Student: The target is an HTH merR-type domain-containing protein from Gammaproteobacteria.

Target sequence: MTHVYRIGEVAARTGCSPESIRHYEKLGLLPPPQRGEQGYRHYDQAALERISFIRHGRNLGLDLHSIQELLALSDHPDTDCSSADDIASRHLAHLEARIAKLQALADELRQVVHQCRGGQSRRLPNHPNAV

Starting nanobody: QVKLQQSGGGLVQPGGSLRLSCAASESISGFLSMGWYRQAPGNQRELVATINSDGSTNYADSVKGRFTISRDNAKNTVYLQMNNLEPGDTAVYYCNLLRGAGFLTLKDYWGQGTQVTVSS

This is the structural model for those sequences.
């Protein structure tokens, strides 16, 4: 039996507010929701995944246009390969650049953490916390 | 493969308290959502509480004000503090962690389940 979600559970699991979910439906980023007998919105696993992608893509700094383009790759997998390749390659390059920058920052922070632990004698006897 | 180890259930009298724990085999800071579900015999599994990566929480109406979800990223553990327990809270409680698993794909990880029984 396919699991069916109501908007409240989708919001709880994705961190995307019901208002935002409805907004994305109006913008066409989400398909029109299926509705049960009493008119309540029903969401399946694919909808949950799409909502989660939109929510977290926005959190990672993707603009709405970029999210639309990426979702279109999934929506139209038999579309012109040249156009799909161009869209995917551009976003891949941007994502790889962001990953590299975040990894460099993480490496710097790891060095700070390692330095503090390497000098832990300063912290234990004379310092009540590391802030 | 992430493994979730649950603990803290048991038998308690009405009005009592229990704290459930769910320890993950890897860092929980990378998960999108962490939460607790419960299933009583003959019923469907229902959402009890969630805490998202940004710290926001959600609760089922039946547990609001009595249950508190929290996390400790340093210990890779999610907690459910259950106060003022009622016989209706009797169920198997499952922890759930949700993570991205690729383009438009999510992966659920489930704990083994912990029995909570509220009975005099």
């Amino acid at each position: 039996m396919t699991h069916v979600y109501r908007i409240g559970e989708v919001a709880a699991r994705t961190g995307c507010s019901p208002e935002s979910i409805r907004h994305y439906e109006k913008l066409g980023l989400l398909p029109p929701p299926q509705r049960g007998e009493q008119g309540y919105r029903h969401y399946d696993q694919a909808a949950l995944e799409r909502i989660s992608f939109i929510r977290h893509g926005r959190n990672l700094g993707l603009d709405l246009h970029s999210i639309q383009e990426l979702l279109a790759l999934s929506d139209h997998p038999d579309t012109d390969c040249s156009s799909a390749d161009d869209i995917a390659s551009r976003h891949l390059a941007h994502l790889e650049a962001r990953i590299a920058k975040l990894q460099a920052l993480a490496d710097e922070l790891r060095q700070v953490v390692h330095q503090c632990r390497g000098g832990q004698s300063r912290r234990l006897p004379n310092h009540p916390n590391a802030v | 493969q992430v493994k979730l180890q649950q603990s803290g259930g048991g038998l308690v009298q009405p009005g009592g308290s229990l704290r459930l724990s769910c320890a993950a085999s890897e860092s929980i800071s990378g998960f999108l959502s962490m939460g607790w579900y419960r299933q009583a015999p003959g019923n469907q599994r229902e959402l009890v509480a969630t805490i998202n990566s940004d710290g926001s929480t959600n609760y089922a109406d039946s547990v609001k004000g009595r249950f508190t979800i929290s996390r400790d990223n340093a210990k890779n553990t999610v907690y459910l503090q259950m106060n003022n327990l009622e016989p209706g809270d009797t169920a198997v409680y499952y922890c759930n962690l949700l993570r991205g698993a690729g383009f438009l794909t999510l992966k659920d990880y489930w704990g083994q389940g912990t029995q909570v029984t509220v009975s005099s």

Tutor: All structures and binding effects here are computed predictions, not laboratory measurements.

Student: What is the expected effect of N52L in the binder's CDR2?

Tutor: It is expected to enhance binding. N52 hydrogen-bonds to the backbone of target A12, whereas leucine rests against target R13. That packing apparently outweighs losing both the hydrogen bond and a salt bridge from binder D54 to target R55. This mutant becomes the parent.

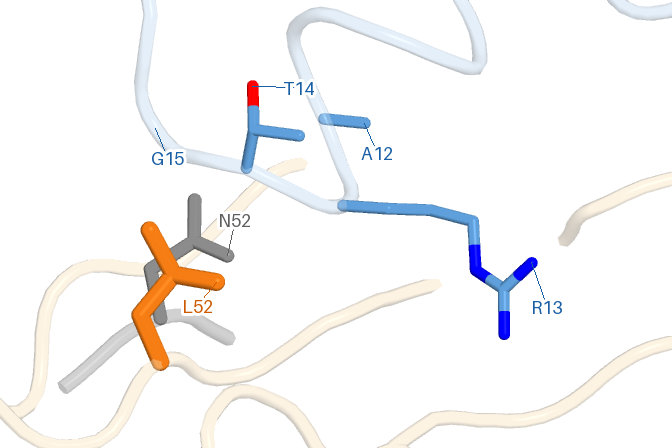
N52L near target A12 and R13, with the old side chain gray, the new one orange and target residues blue. Only one of the repeated predictions is pictured each time, with dashes for its possible hydrogen bonds; the discussion ignores those that don't recur across predictions.

Student: What would you expect from L104F/L106M in CDR3?

Tutor: Much weaker binding, probably. In the parent, L104 contacts target F53 and L71, while L106 contacts target L48 and E49, with a backbone hydrogen bond to E49. The mutant cannot be placed reliably. Both replacements are hydrophobic, so shape may matter, but neither can be blamed individually. The parent stays.

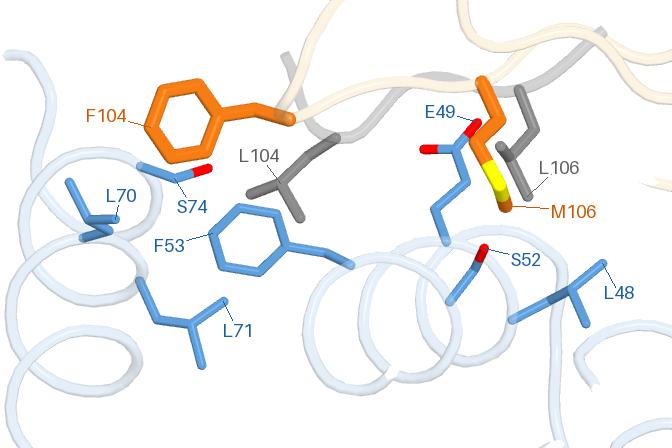
L104F/L106M with target L48, E49, F53 and L71.

Student: Is L106Y alone tighter or looser than the parent?

Tutor: Looser, by prediction. Tyrosine lies against target E49, S52, F53 and H56 and hydrogen-bonds to H56, but gives up target L48 and the backbone bond to E49. Binder F103 also loses target F53 and S74. The ring seems to disturb its neighbors, so leucine stays.

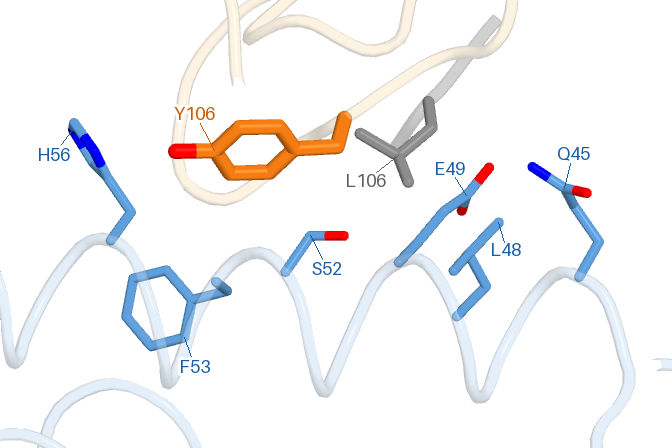
L106Y with target L48, E49, S52, F53 and H56.

Student: How should D108G, in CDR3, affect binding?

Tutor: It is expected to diminish binding sharply, and is dropped. D108 forms a salt bridge with target R13, which glycine cannot supply. That loss may explain why the mutant has no dependable docked structure.

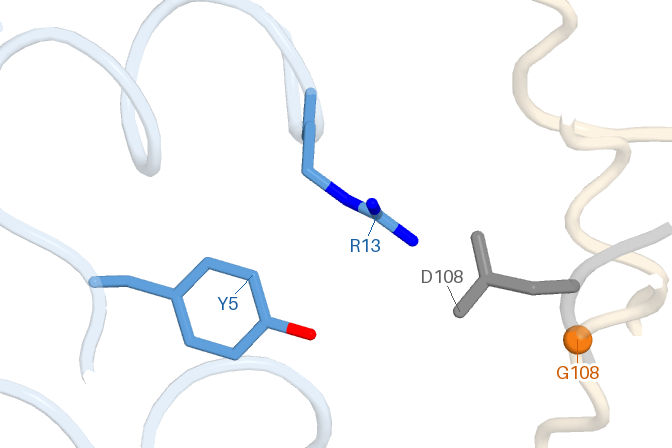
D108G with target Y5 and R13.

Student: What would you expect if L32V were made in CDR1?

Tutor: Stronger binding, probably. L32 leans on target H56, while the smaller valine only grazes target R13, T14 and S52. Target S74 also switches partners, from binder F103 to L104. These contacts don't clearly explain the gain, but L32V is carried forward.

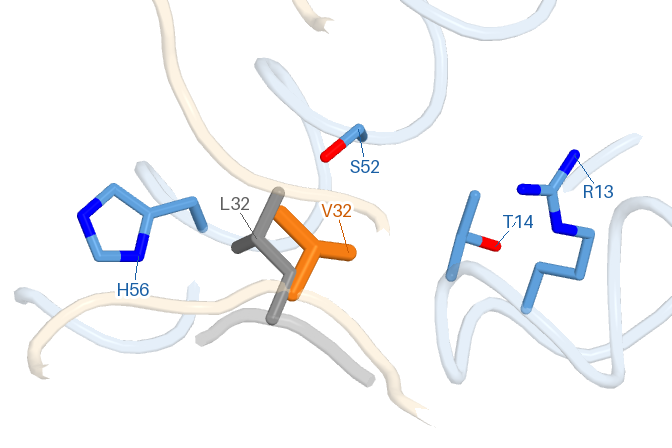
L32V with target R13, T14, S52 and H56.

Student: Does T50I/L98D make a tighter or a looser binder?

Tutor: A far looser one in the prediction, with no trustworthy placement, so neither mutation is kept. T50 in CDR2 touches target A12 and hydrogen-bonds to its backbone, and L98 in CDR3 lies against target R13. Isoleucine lacks the hydroxyl, and aspartate replaces a nonpolar surface with charge. Either could be responsible.

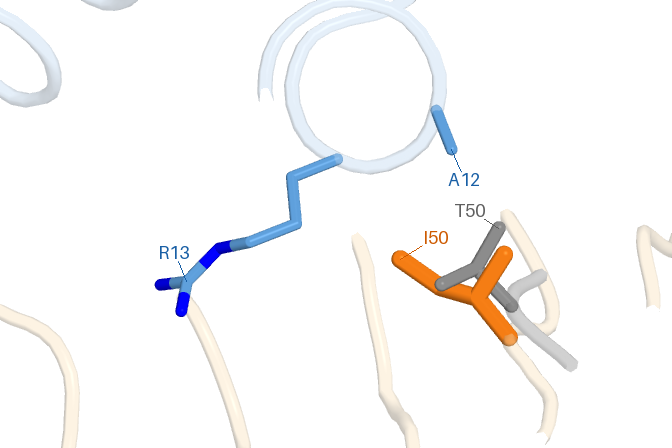
T50I with target A12 and R13.

Student: What is the expected effect of D108Q?

Tutor: Greatly diminished binding is predicted. Glutamine hydrogen-bonds to target Y5, R13 and Q45, but the binder shifts and its T50 loses packing against target A12. Neutral hydrogen bonds appear to be a poor substitute for the salt bridge to R13, so aspartate stays.

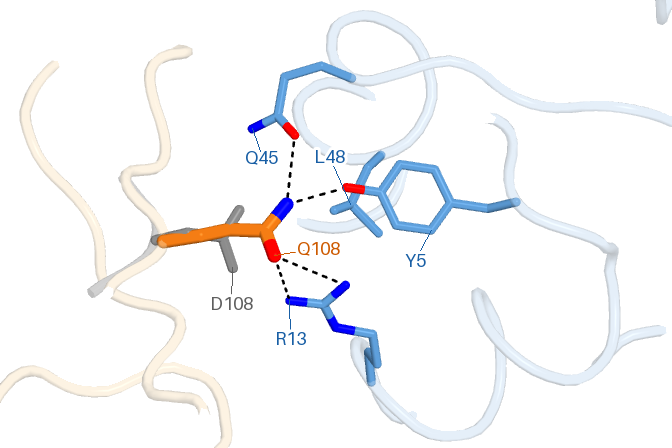
D108Q with target Y5, R13 and Q45.

Student: And if T105M were applied in CDR3?

Tutor: Expect roughly unchanged binding. Threonine and methionine both just brush target E49, suggesting that this side chain contributes little. Binder L104 loses target S74 without evident cost. The parent is retained.

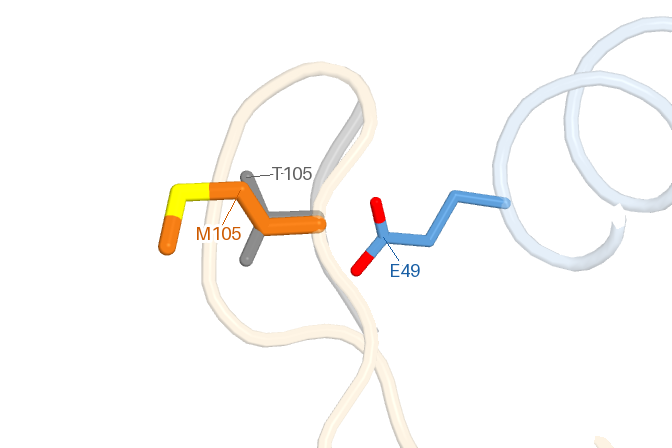
T105M with target E49.

Student: Relative to the parent, is D108K tighter or looser?

Tutor: Predicted to be far looser, and it is set aside. No binding arrangement emerges with confidence. Lysine would put a positive charge where aspartate pairs with target R13, plausibly turning attraction into repulsion. With glycine and glutamine also faring badly, the negative charge looks important.

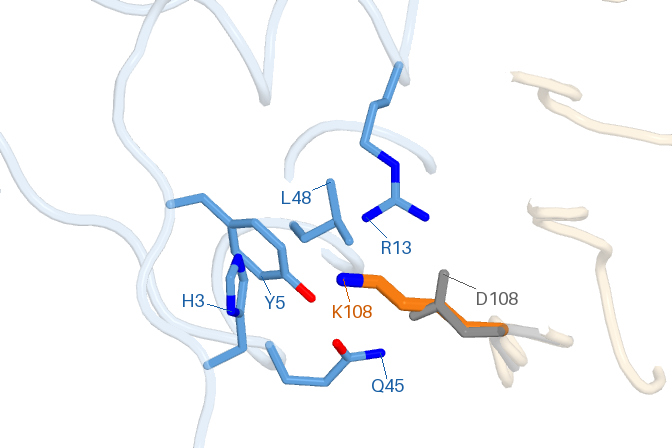
D108K laid onto the parent's pose, with target Y5, R13 and Q45.

Student: What should V32Y do to binding?

Tutor: It is expected to diminish it. Tyrosine presses against target S52 and H56, where valine hardly meets the target, and binder L104 loses target S74. Valine outperforms both leucine and tyrosine, so I infer that a small side chain suits this spot. It stays.

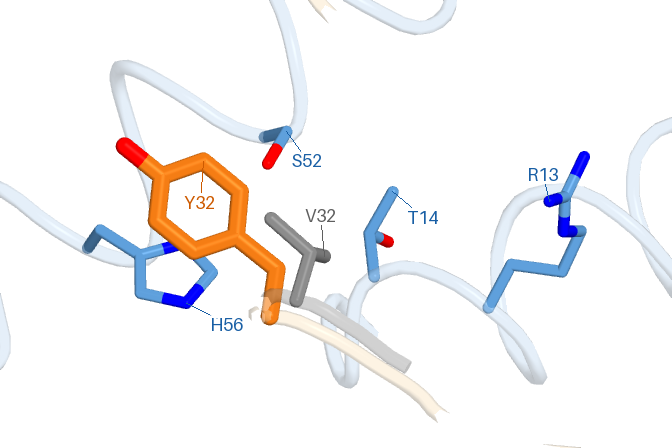
V32Y with target R13, T14, S52 and H56.

Student: What would you expect from L104I?

Tutor: Probably about the same binding. Isoleucine keeps target F53 and S74 but loses L71, while binder F103 picks up target S74. A similarly sized aliphatic residue seems adequate, though the parent keeps leucine.

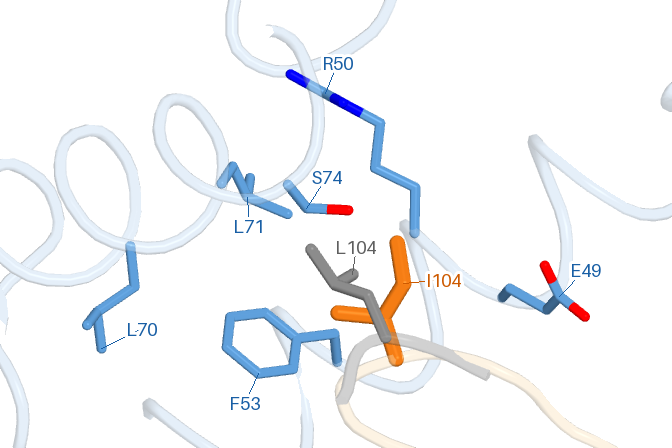
L104I with target F53, L71 and S74.

Student: Is L104N tighter or looser?

Tutor: Much looser, as modelled, so it is discarded. Asparagine loses target F53, L71 and S74 and finds no lasting partner. New contacts from binder L52 to target G15 and binder L106 to target S52 don't compensate. Asparagine is near leucine in size, which points to polarity as the problem on this largely hydrophobic patch.

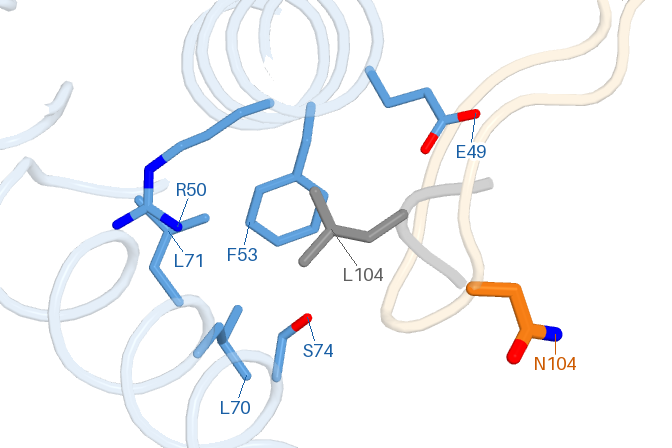
L104N with target F53, L71 and S74.

Student: What effect is expected from L98Y/T105L?

Tutor: A steep fall in predicted binding, leaving the parent in place. L98 sits against target R13 and T105 skims target E49, but the mutant's position is too uncertain to assign contacts. Since position 105 tolerates methionine, crowding by tyrosine is plausible, although the pair doesn't isolate it.

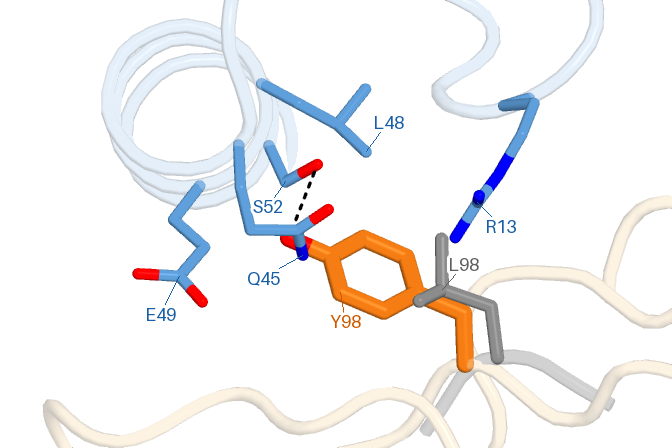
L98Y with target R13, L48 and E49.

Student: What would you expect with G100R/T105K in CDR3?

Tutor: Expect stronger binding, probably. G100 has no stable target contact, whereas arginine hydrogen-bonds to target S52 and H56 and lies against H56. K105, like threonine, only skims target E49, and binder L106 gains target S52. The contacts suggest arginine's reach helps, but neither mutation appears alone. Both enter the parent.

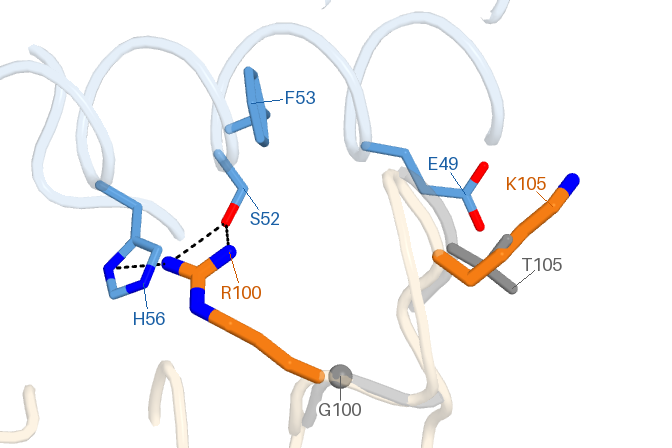
G100R/T105K with target E49, S52 and H56.

Student: Against that parent, is L104I/L106F tighter or looser?

Tutor: Far looser, by prediction, and it is not kept. I104 again loses target L71. F106 meets target E49, S52, F53 and H56 but loses L48 and the backbone bond to E49. Binder R100 loses its hydrogen bonds, and binder L98 leaves target R13. L104I alone is neutral in the earlier parent, so the ring is the likelier cause, perhaps by competing with R100 for space.

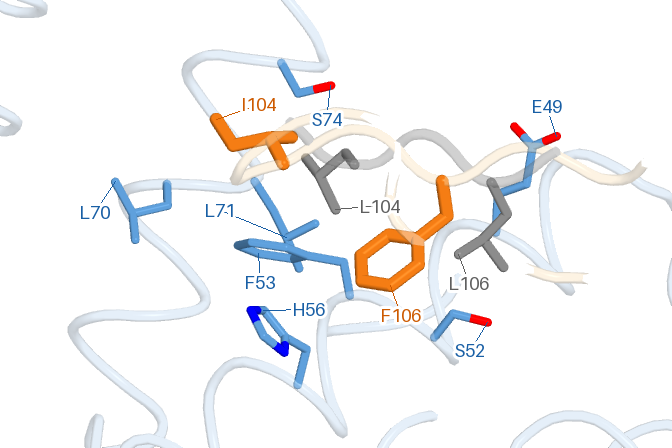
L104I/L106F with target E49, S52, F53, H56 and L71.

Student: Which design is best overall?

Tutor: The one carrying L32V/N52L/G100R/T105K. It is predicted to bind far better than the start, with a confidently modelled interface that again includes the salt bridge from binder D54 to target R55.

Final sequence: QVKLQQSGGGLVQPGGSLRLSCAASESISGFVSMGWYRQAPGNQRELVATILSDGSTNYADSVKGRFTISRDNAKNTVYLQMNNLEPGDTAVYYCNLLRRAGFLKLKDYWGQGTQVTVSS

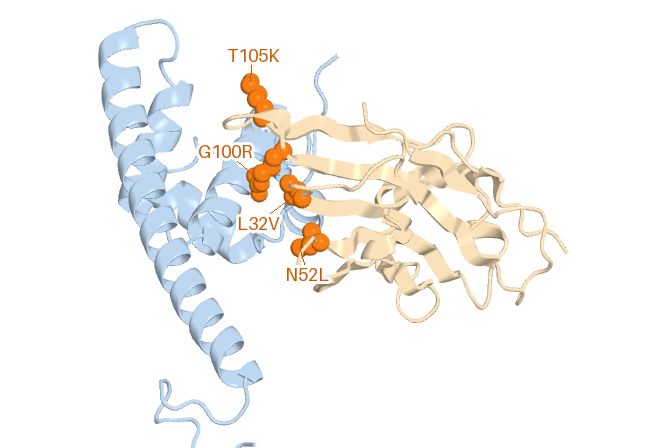
The final complex, with the target pale blue, the binder pale orange and side chains that differ from the start as orange spheres.

Student: So what does this target want from a binder?

Tutor: The predictions favor surrounding target R13, with a negative charge from binder D108, leucines at 52 and 98, and hydrogen bonds from Y37 and N96. Nearby, binder T50 holds the backbone of target A12.

They also favor hydrophobic CDR3 residues along the target's helices: binder F103 and a leucine or isoleucine at 104 against target F53, and leucine at 106 against target L48 and E49. Valine suits binder position 32, and arginine at 100, introduced together with lysine at 105, reaches target S52 and H56.

They argue against removing or reversing the charge at 108, a polar residue at 104, and aromatic rings at 32 or 106, even when those rings make new contacts.